# Designing a minibinder for a DUF3750 protein

An arginine in a loop, just beyond a strand, is the most distinctive residue of this site on a DUF3750 domain-containing protein from Thalassomonas. A 69-residue minibinder starts with its first helix against that arginine and its third along the strand. All structures and outcomes here are predictions, and none comes from an experiment.

Target sequence: MSRTVERAAARAELSRAELCRVELRAAKIPGPPGLIADHYWFVIVKGAEAGHRQRWEVWQQKNAGGQSWQHLHKNLKAWHSGVGNGPSRVEYCWRGAQAARLIRGLETSPQNYPYLARYRYWPGPNSNTYVQWVLDQAGINMTPGPSAIGKDYLGLLGVKKLKPGLLLSTPVVALAFSREKYLVVQLLTLPFGVFFKPLRFIYPGFRLGNKRTDKE

Starting binder: MPSPDEIERRLAQSSDPDVPENQRRIYLSEARSLLEAYRRAGGFNPKVRDNLIAVIRGAGHDPADFAPF

In silico complex, binder last:
Amino acid sequence: MSRTVERAAARAELSRAELCRVELRAAKIPGPPGLIADHYWFVIVKGAEAGHRQRWEVWQQKNAGGQSWQHLHKNLKAWHSGVGNGPSRVEYCWRGAQAARLIRGLETSPQNYPYLARYRYWPGPNSNTYVQWVLDQAGINMTPGPSAIGKDYLGLLGVKKLKPGLLLSTPVVALAFSREKYLVVQLLTLPFGVFFKPLRFIYPGFRLGNKRTDKE
Amino acid sequence: MPSPDEIERRLAQSSDPDVPENQRRIYLSEARSLLEAYRRAGGFNPKVRDNLIAVIRGAGHDPADFAPF
């Protein structure tokens, strides 16, 4: 690729990043599970026009609509539709460099996501497993709130370094901790924990996420 | 008068890993000032407010650390 084409591509990518944003949307699951659990999905918003959107999610049905790769779907439903065509809300939004990294992660997820063929509401892998995986691939040091049941699924036994801290994960029990910052235990994917600065408790039914950002 | 879009851009810059830390802090301070100016000018409809809260969260900041809007 010539240097002129490389410069034009770089300028186009910067322009797209400034005009694009990525939303992480959530909707309550119908019935009693909705007391503690939400379904999360990404929406890419391109350009100045509100109508240029792409919805990215993992869902229980394989190849169910839109463009699909087994459980992974692009545009399975209208960008705003919650579970059972119910309401949804935006929980997180990224622009600039972080949005660009998320878009790359989403667009390559059909080739890279390890659980295309497997779906289990509980303990995972599920829709929220995909969401956290995309955030991790994009290098975004975020986690959705405790209602994102399944976000920390790492198979039968997994270890993941966090920023800050460490996650030890099995389907029955998981432990996420960082010295002086937080301790969270998950029992059968239900989260219980504490953040120390400021003091805040995590419990099933709690909706807001916390950044795991290391300030150093 | 600052626009919500201008506020969102400053918030995104405040969390951009390619931006030096000192400059990220400046962008965050500017976002706070712009948000306050926008609030004083008559404020936000619910959709704009919810989007700005989501942008603050995406930038890795706690909305509770900002003045109510």

Each step makes one or more replacements in the binder, building on the best design so far, and is judged against that design.

## Step 1: Ala54Ile

What happens when isoleucine replaces Ala54, a third-helix residue that rests on the target's Val90 and Tyr92 and shares a backbone hydrogen bond with its Cys93?

The design ranks far worse and cannot be reliably placed on the target. With the backbones so close, there is probably no room for isoleucine. Alanine stays.

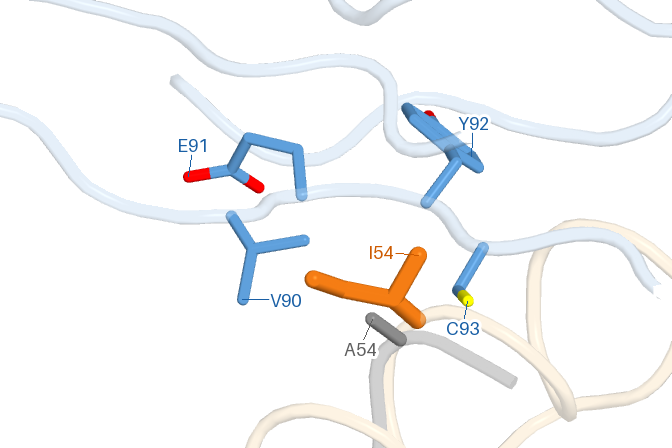
Ala54Ile, with the old side chain in gray, the new one in orange, and the target's Val90, Glu91, Tyr92 and Cys93 in blue. Throughout, dashed lines are the polar contacts of just the one model drawn; the text counts only contacts that most of the models share.

## Step 2: His61Gln

How does His61Gln fare, at a loop position with no lasting target contact?

The ranking is essentially unchanged, and the replacement is not kept. Glutamine makes no lasting contact either, which may be why the swap matters so little.

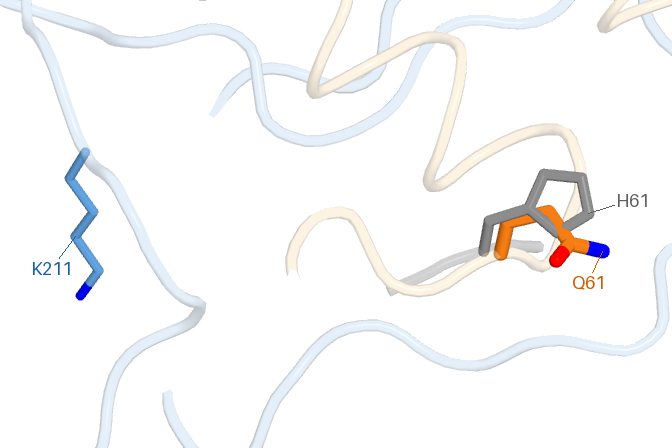
His61Gln, shown with the target's Lys211.

## Step 3: Asp5Glu, Asp50Glu and Gly60Val

The binder's Asp5, in the first helix, forms a salt bridge with the target's loop arginine, Arg95. Asp50 in the third helix grazes the target's Val90, while Gly60, in a loop, has no regular partner. What comes of replacing all three?

This variant ranks far worse and is dropped, with no dependable binding position. Longer acids might fit poorly, or valine might strain a loop that needs glycine's flexibility, but the effects cannot be separated.

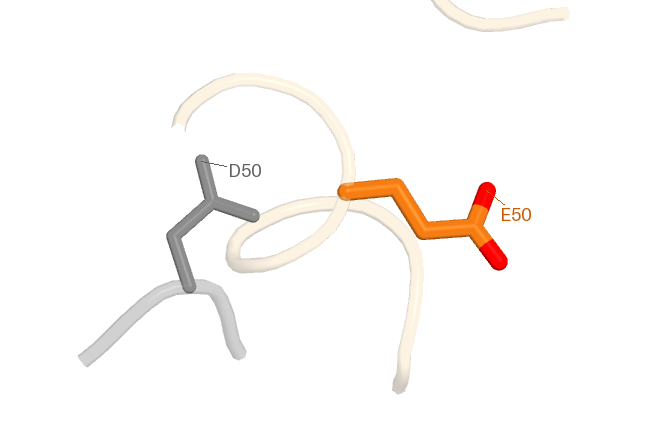
Asp50Glu, with no target residue near enough to draw.

## Step 4: Arg9Val, Ser15Leu and His61Gln

In the first helix, Arg9 lies near the target's similarly charged Arg95, and Ser15 hydrogen-bonds to the target's Gln98. The binder's His61 has no lasting contact. What do these replacements do together?

The design ranks far better, and all three are carried forward. The binder shifts: Val9 settles against the target's Leu14 and Arg95, and the binder's Asp18 gains a salt bridge to the target's Arg101. Neither Leu15 nor Gln61 holds a contact. Trading charge repulsion for nonpolar packing at position 9 is a plausible explanation, but only His61Gln has been tried alone, so the credit remains shared.

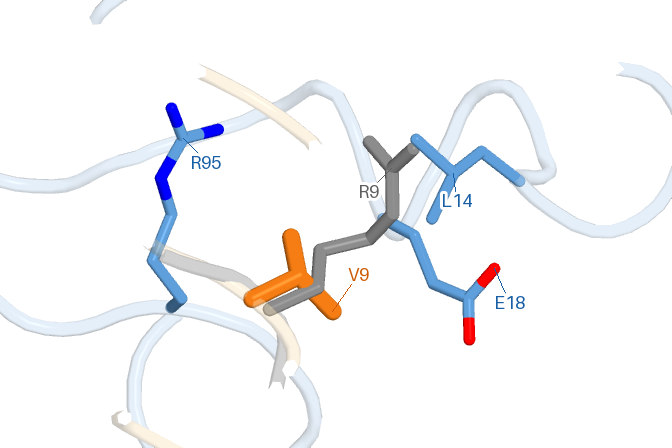
Arg9Val beside the target's Leu14, Glu18 and Arg95.

## Step 5: Glu8Phe

Glu8, in the first helix, lies against the target's Arg95 and forms a salt bridge with it. What does phenylalanine do here?

It ranks far worse, and the binder's placement becomes uncertain. An aromatic ring can stack on arginine, but here that apparently cannot stand in for the charge pair.

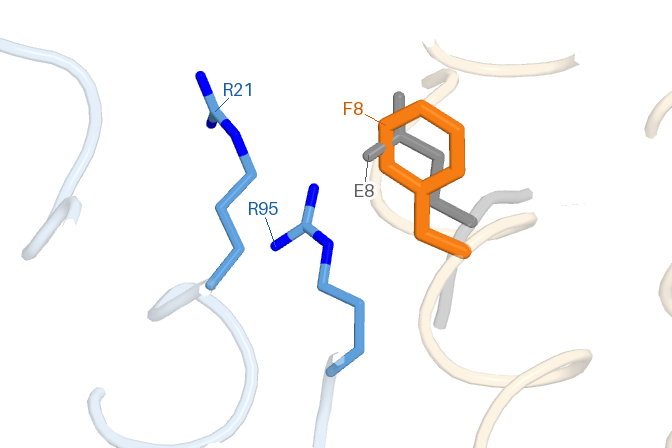
Glu8Phe with the target's Arg21 and Arg95.

## Step 6: Glu8Arg

What if Glu8, still paired with the target's Arg95, becomes arginine?

The result ranks far worse, and no convincing complex emerges. Reversing the charge likely turns attraction to Arg95 into repulsion.

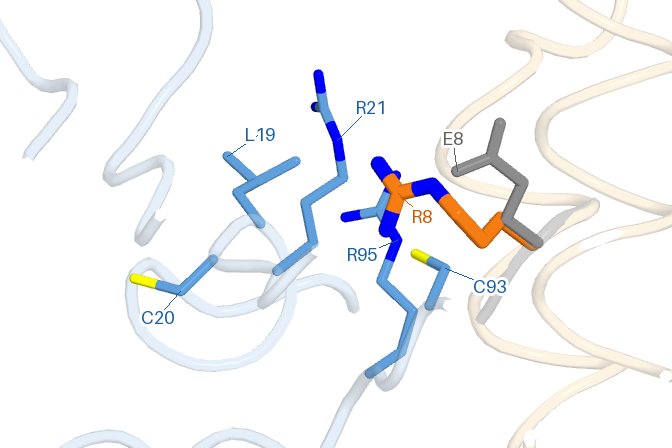
Glu8Arg with the target's Leu19, Cys20, Arg21, Cys93 and Arg95.

## Step 7: Val19Ile

What is the effect of Val19Ile, where the binder's loop has no consistent hold on the target?

The design ranks about level, so valine stays. Isoleucine finds no partner either. Elsewhere, the binder's Asp5 comes near the target's Glu49, another negative charge, at no evident cost.

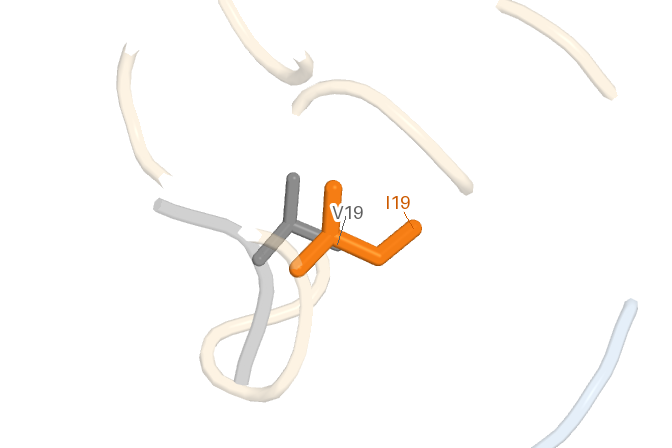
Val19Ile, with no target residue within drawing range.

## Step 8: Arg10Phe

Arg10, in the first helix, only brushes the target's Leu14. How does phenylalanine compare?

It ranks far worse, leaving no trustworthy placement, and is discarded. So slight an original contact does not explain the loss.

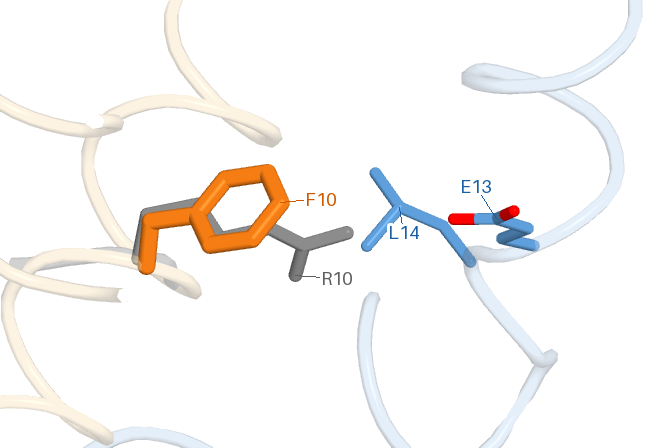
Arg10Phe near the target's Glu13 and Leu14.

## Step 9: Val9Ile, Asp16Leu and Pro17Lys

Val9 sits against the target's Leu14 and Arg95. In the binder loop that follows, Asp16 leans on the target's Gln98 and Pro17 just reaches it. What follows when all three change?

The combination ranks far worse and is set aside, its contacts unresolved. Isoleucine may crowd Arg95, or losing aspartate and proline may reshape the loop. No single replacement can be blamed.

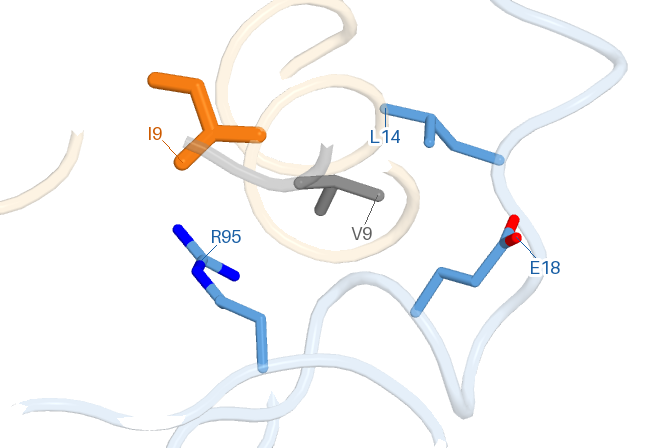
Val9Ile with the target's Leu14, Glu18 and Arg95.

## Step 10: Glu8Val

How does valine do in place of Glu8, a salt-bridge partner of the target's Arg95?

Valine ranks far worse, with no clear fit to the target. It is short and uncharged, so it probably gives up both reach and attraction.

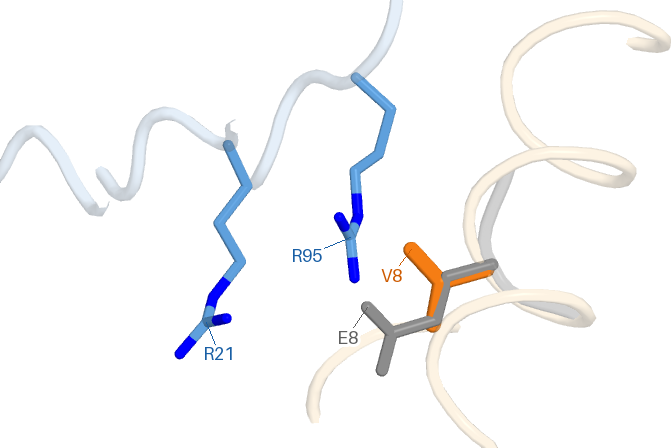
Glu8Val beside the target's Arg21 and Arg95.

## Step 11: Asp16Asn, Ala37Gly and Ala54Gly

Asp16 touches the target's Gln98, and Ala37 in the second helix makes no persistent contact. Ala54 nestles against the target's Tyr92 and Cys93, bonding to the latter's backbone. Where do these replacements leave the design?

It ranks far worse, without a reliable docking position, and none is kept. Glycines tend to destabilize helices, and Ala54Gly also removes a packing methyl group, though the lost charge at position 16 could contribute.

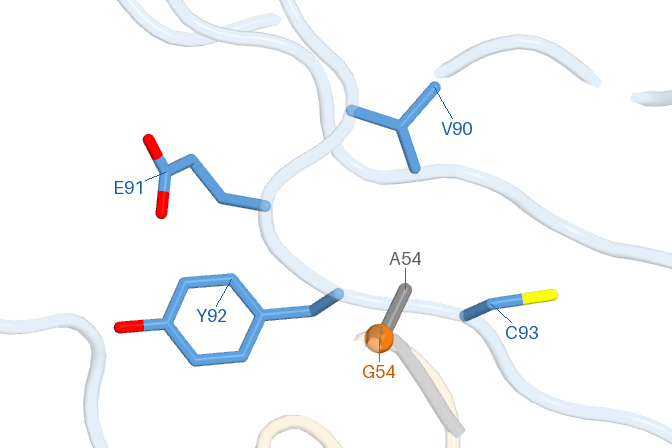
Ala54Gly with the target's Val90, Glu91, Tyr92 and Cys93.

## Step 12: Glu8Gln

What happens if Glu8, which lies along the target's Arg95 and pairs with its charge, becomes glutamine?

The variant ranks far worse, and its position on the target is unclear. Glutamine has nearly glutamate's shape, which suggests that the negative charge itself matters.

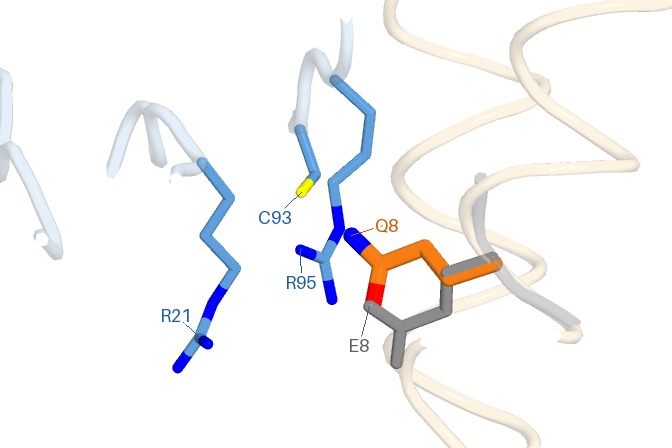
Glu8Gln with the target's Arg21, Cys93 and Arg95.

## Step 13: Ile53Tyr

Ile53, in the third helix, has no sustained target contact. What does tyrosine bring?

The design ranks better and becomes the best design so far. Tyr53 makes no sustained contact either, but the binder's Arg57 gains a hydrogen bond to the backbone of the target's Val90 and now packs against its Glu91. Tyrosine may help position Arg57, one helical turn away.

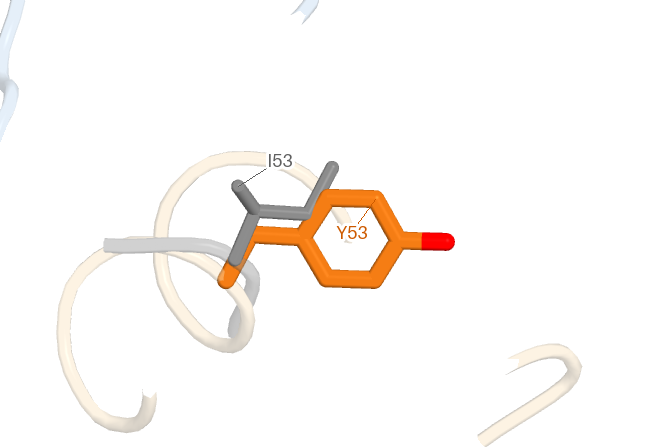
Ile53Tyr, with no target residue close enough to show.

## Step 14: Gln13Leu, Lys47Leu and Ala54Leu

Gln13, in the first helix, skims the target's Glu18. In the third, Lys47 has no regular partner, while Ala54 meets the target's Val90, Tyr92 and Cys93 and keeps its backbone hydrogen bond. How do leucines fare at all three positions?

They rank far worse and are dropped, yielding no credible complex. Crowding at position 54 would agree with step 1, although the other leucines may share responsibility.

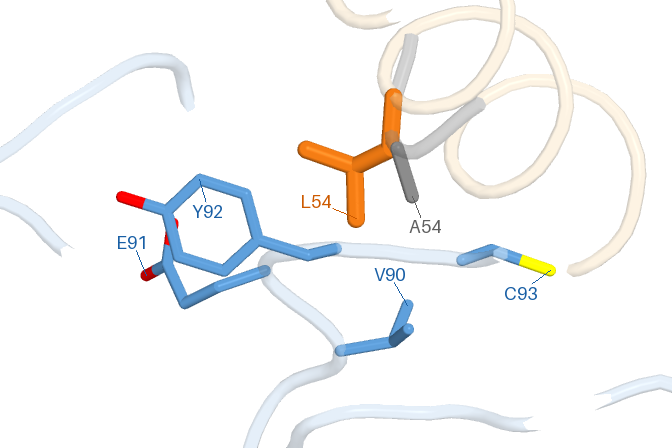
Ala54Leu with the target's Val90, Glu91, Tyr92 and Cys93.

## Step 15: Glu8Asp

What results when aspartate takes Glu8's place in the salt bridge with the target's Arg95?

This design ranks far worse, and the binder cannot be placed with confidence. Aspartate keeps the charge but is one carbon shorter, so reach seems to matter too. Glutamate stays.

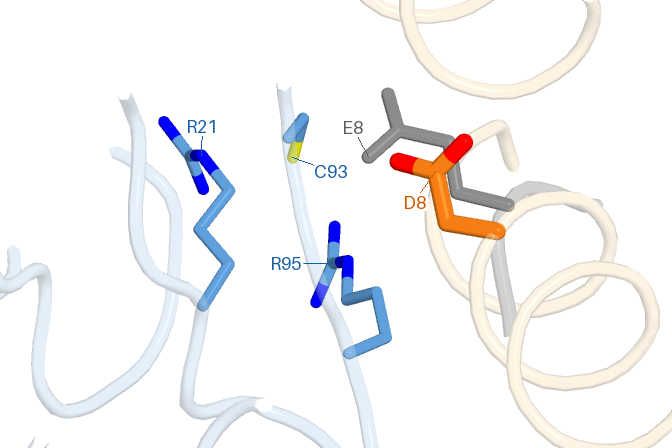
Glu8Asp with the target's Arg21, Cys93 and Arg95.

## What does this target want from a binder?

The best design overall comes from step 13 and carries Arg9Val, Ser15Leu, Ile53Tyr and His61Gln. It ranks far better than the start, and its interface is predicted with confidence.

Final binder: MPSPDEIEVRLAQSLDPDVPENQRRIYLSEARSLLEAYRRAGGFNPKVRDNLYAVIRGAGQDPADFAPF

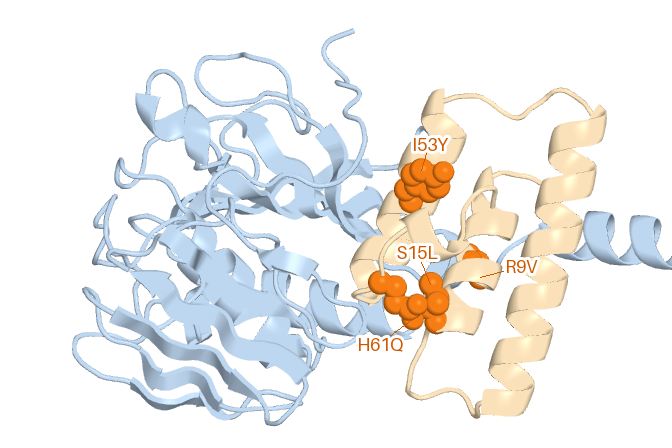
The final complex, with the target in pale blue, the binder in pale orange, and side chains that differ from the start as orange spheres.

The predictions favor surrounding the target's Arg95 with acids and small nonpolar side chains. The binder's Asp5 and Glu8 form salt bridges with it, while Val9 and Ala12 pack against it. Position 8 appears to need both the charge and the length of glutamate. Nearby, the binder's Asp18 pairs with the target's Arg101.

Along the target's strand, they favor alanine at binder position 54, small enough to allow the backbone hydrogen bond to the target's Cys93. The binder's Val55 also rests on Cys93, its Arg57 forms a salt bridge with the target's Glu91, and its Gly58 backbone hydrogen-bonds to the target's Trp94. Tyrosine is preferred to isoleucine at position 53, probably for an indirect effect.

The predictions argue against replacing Glu8, adding bulk at position 54 or putting phenylalanine at position 10. Less certainly, since the evidence comes from combined replacements, they also disfavor a positive charge at position 9 and new glycines in the helices.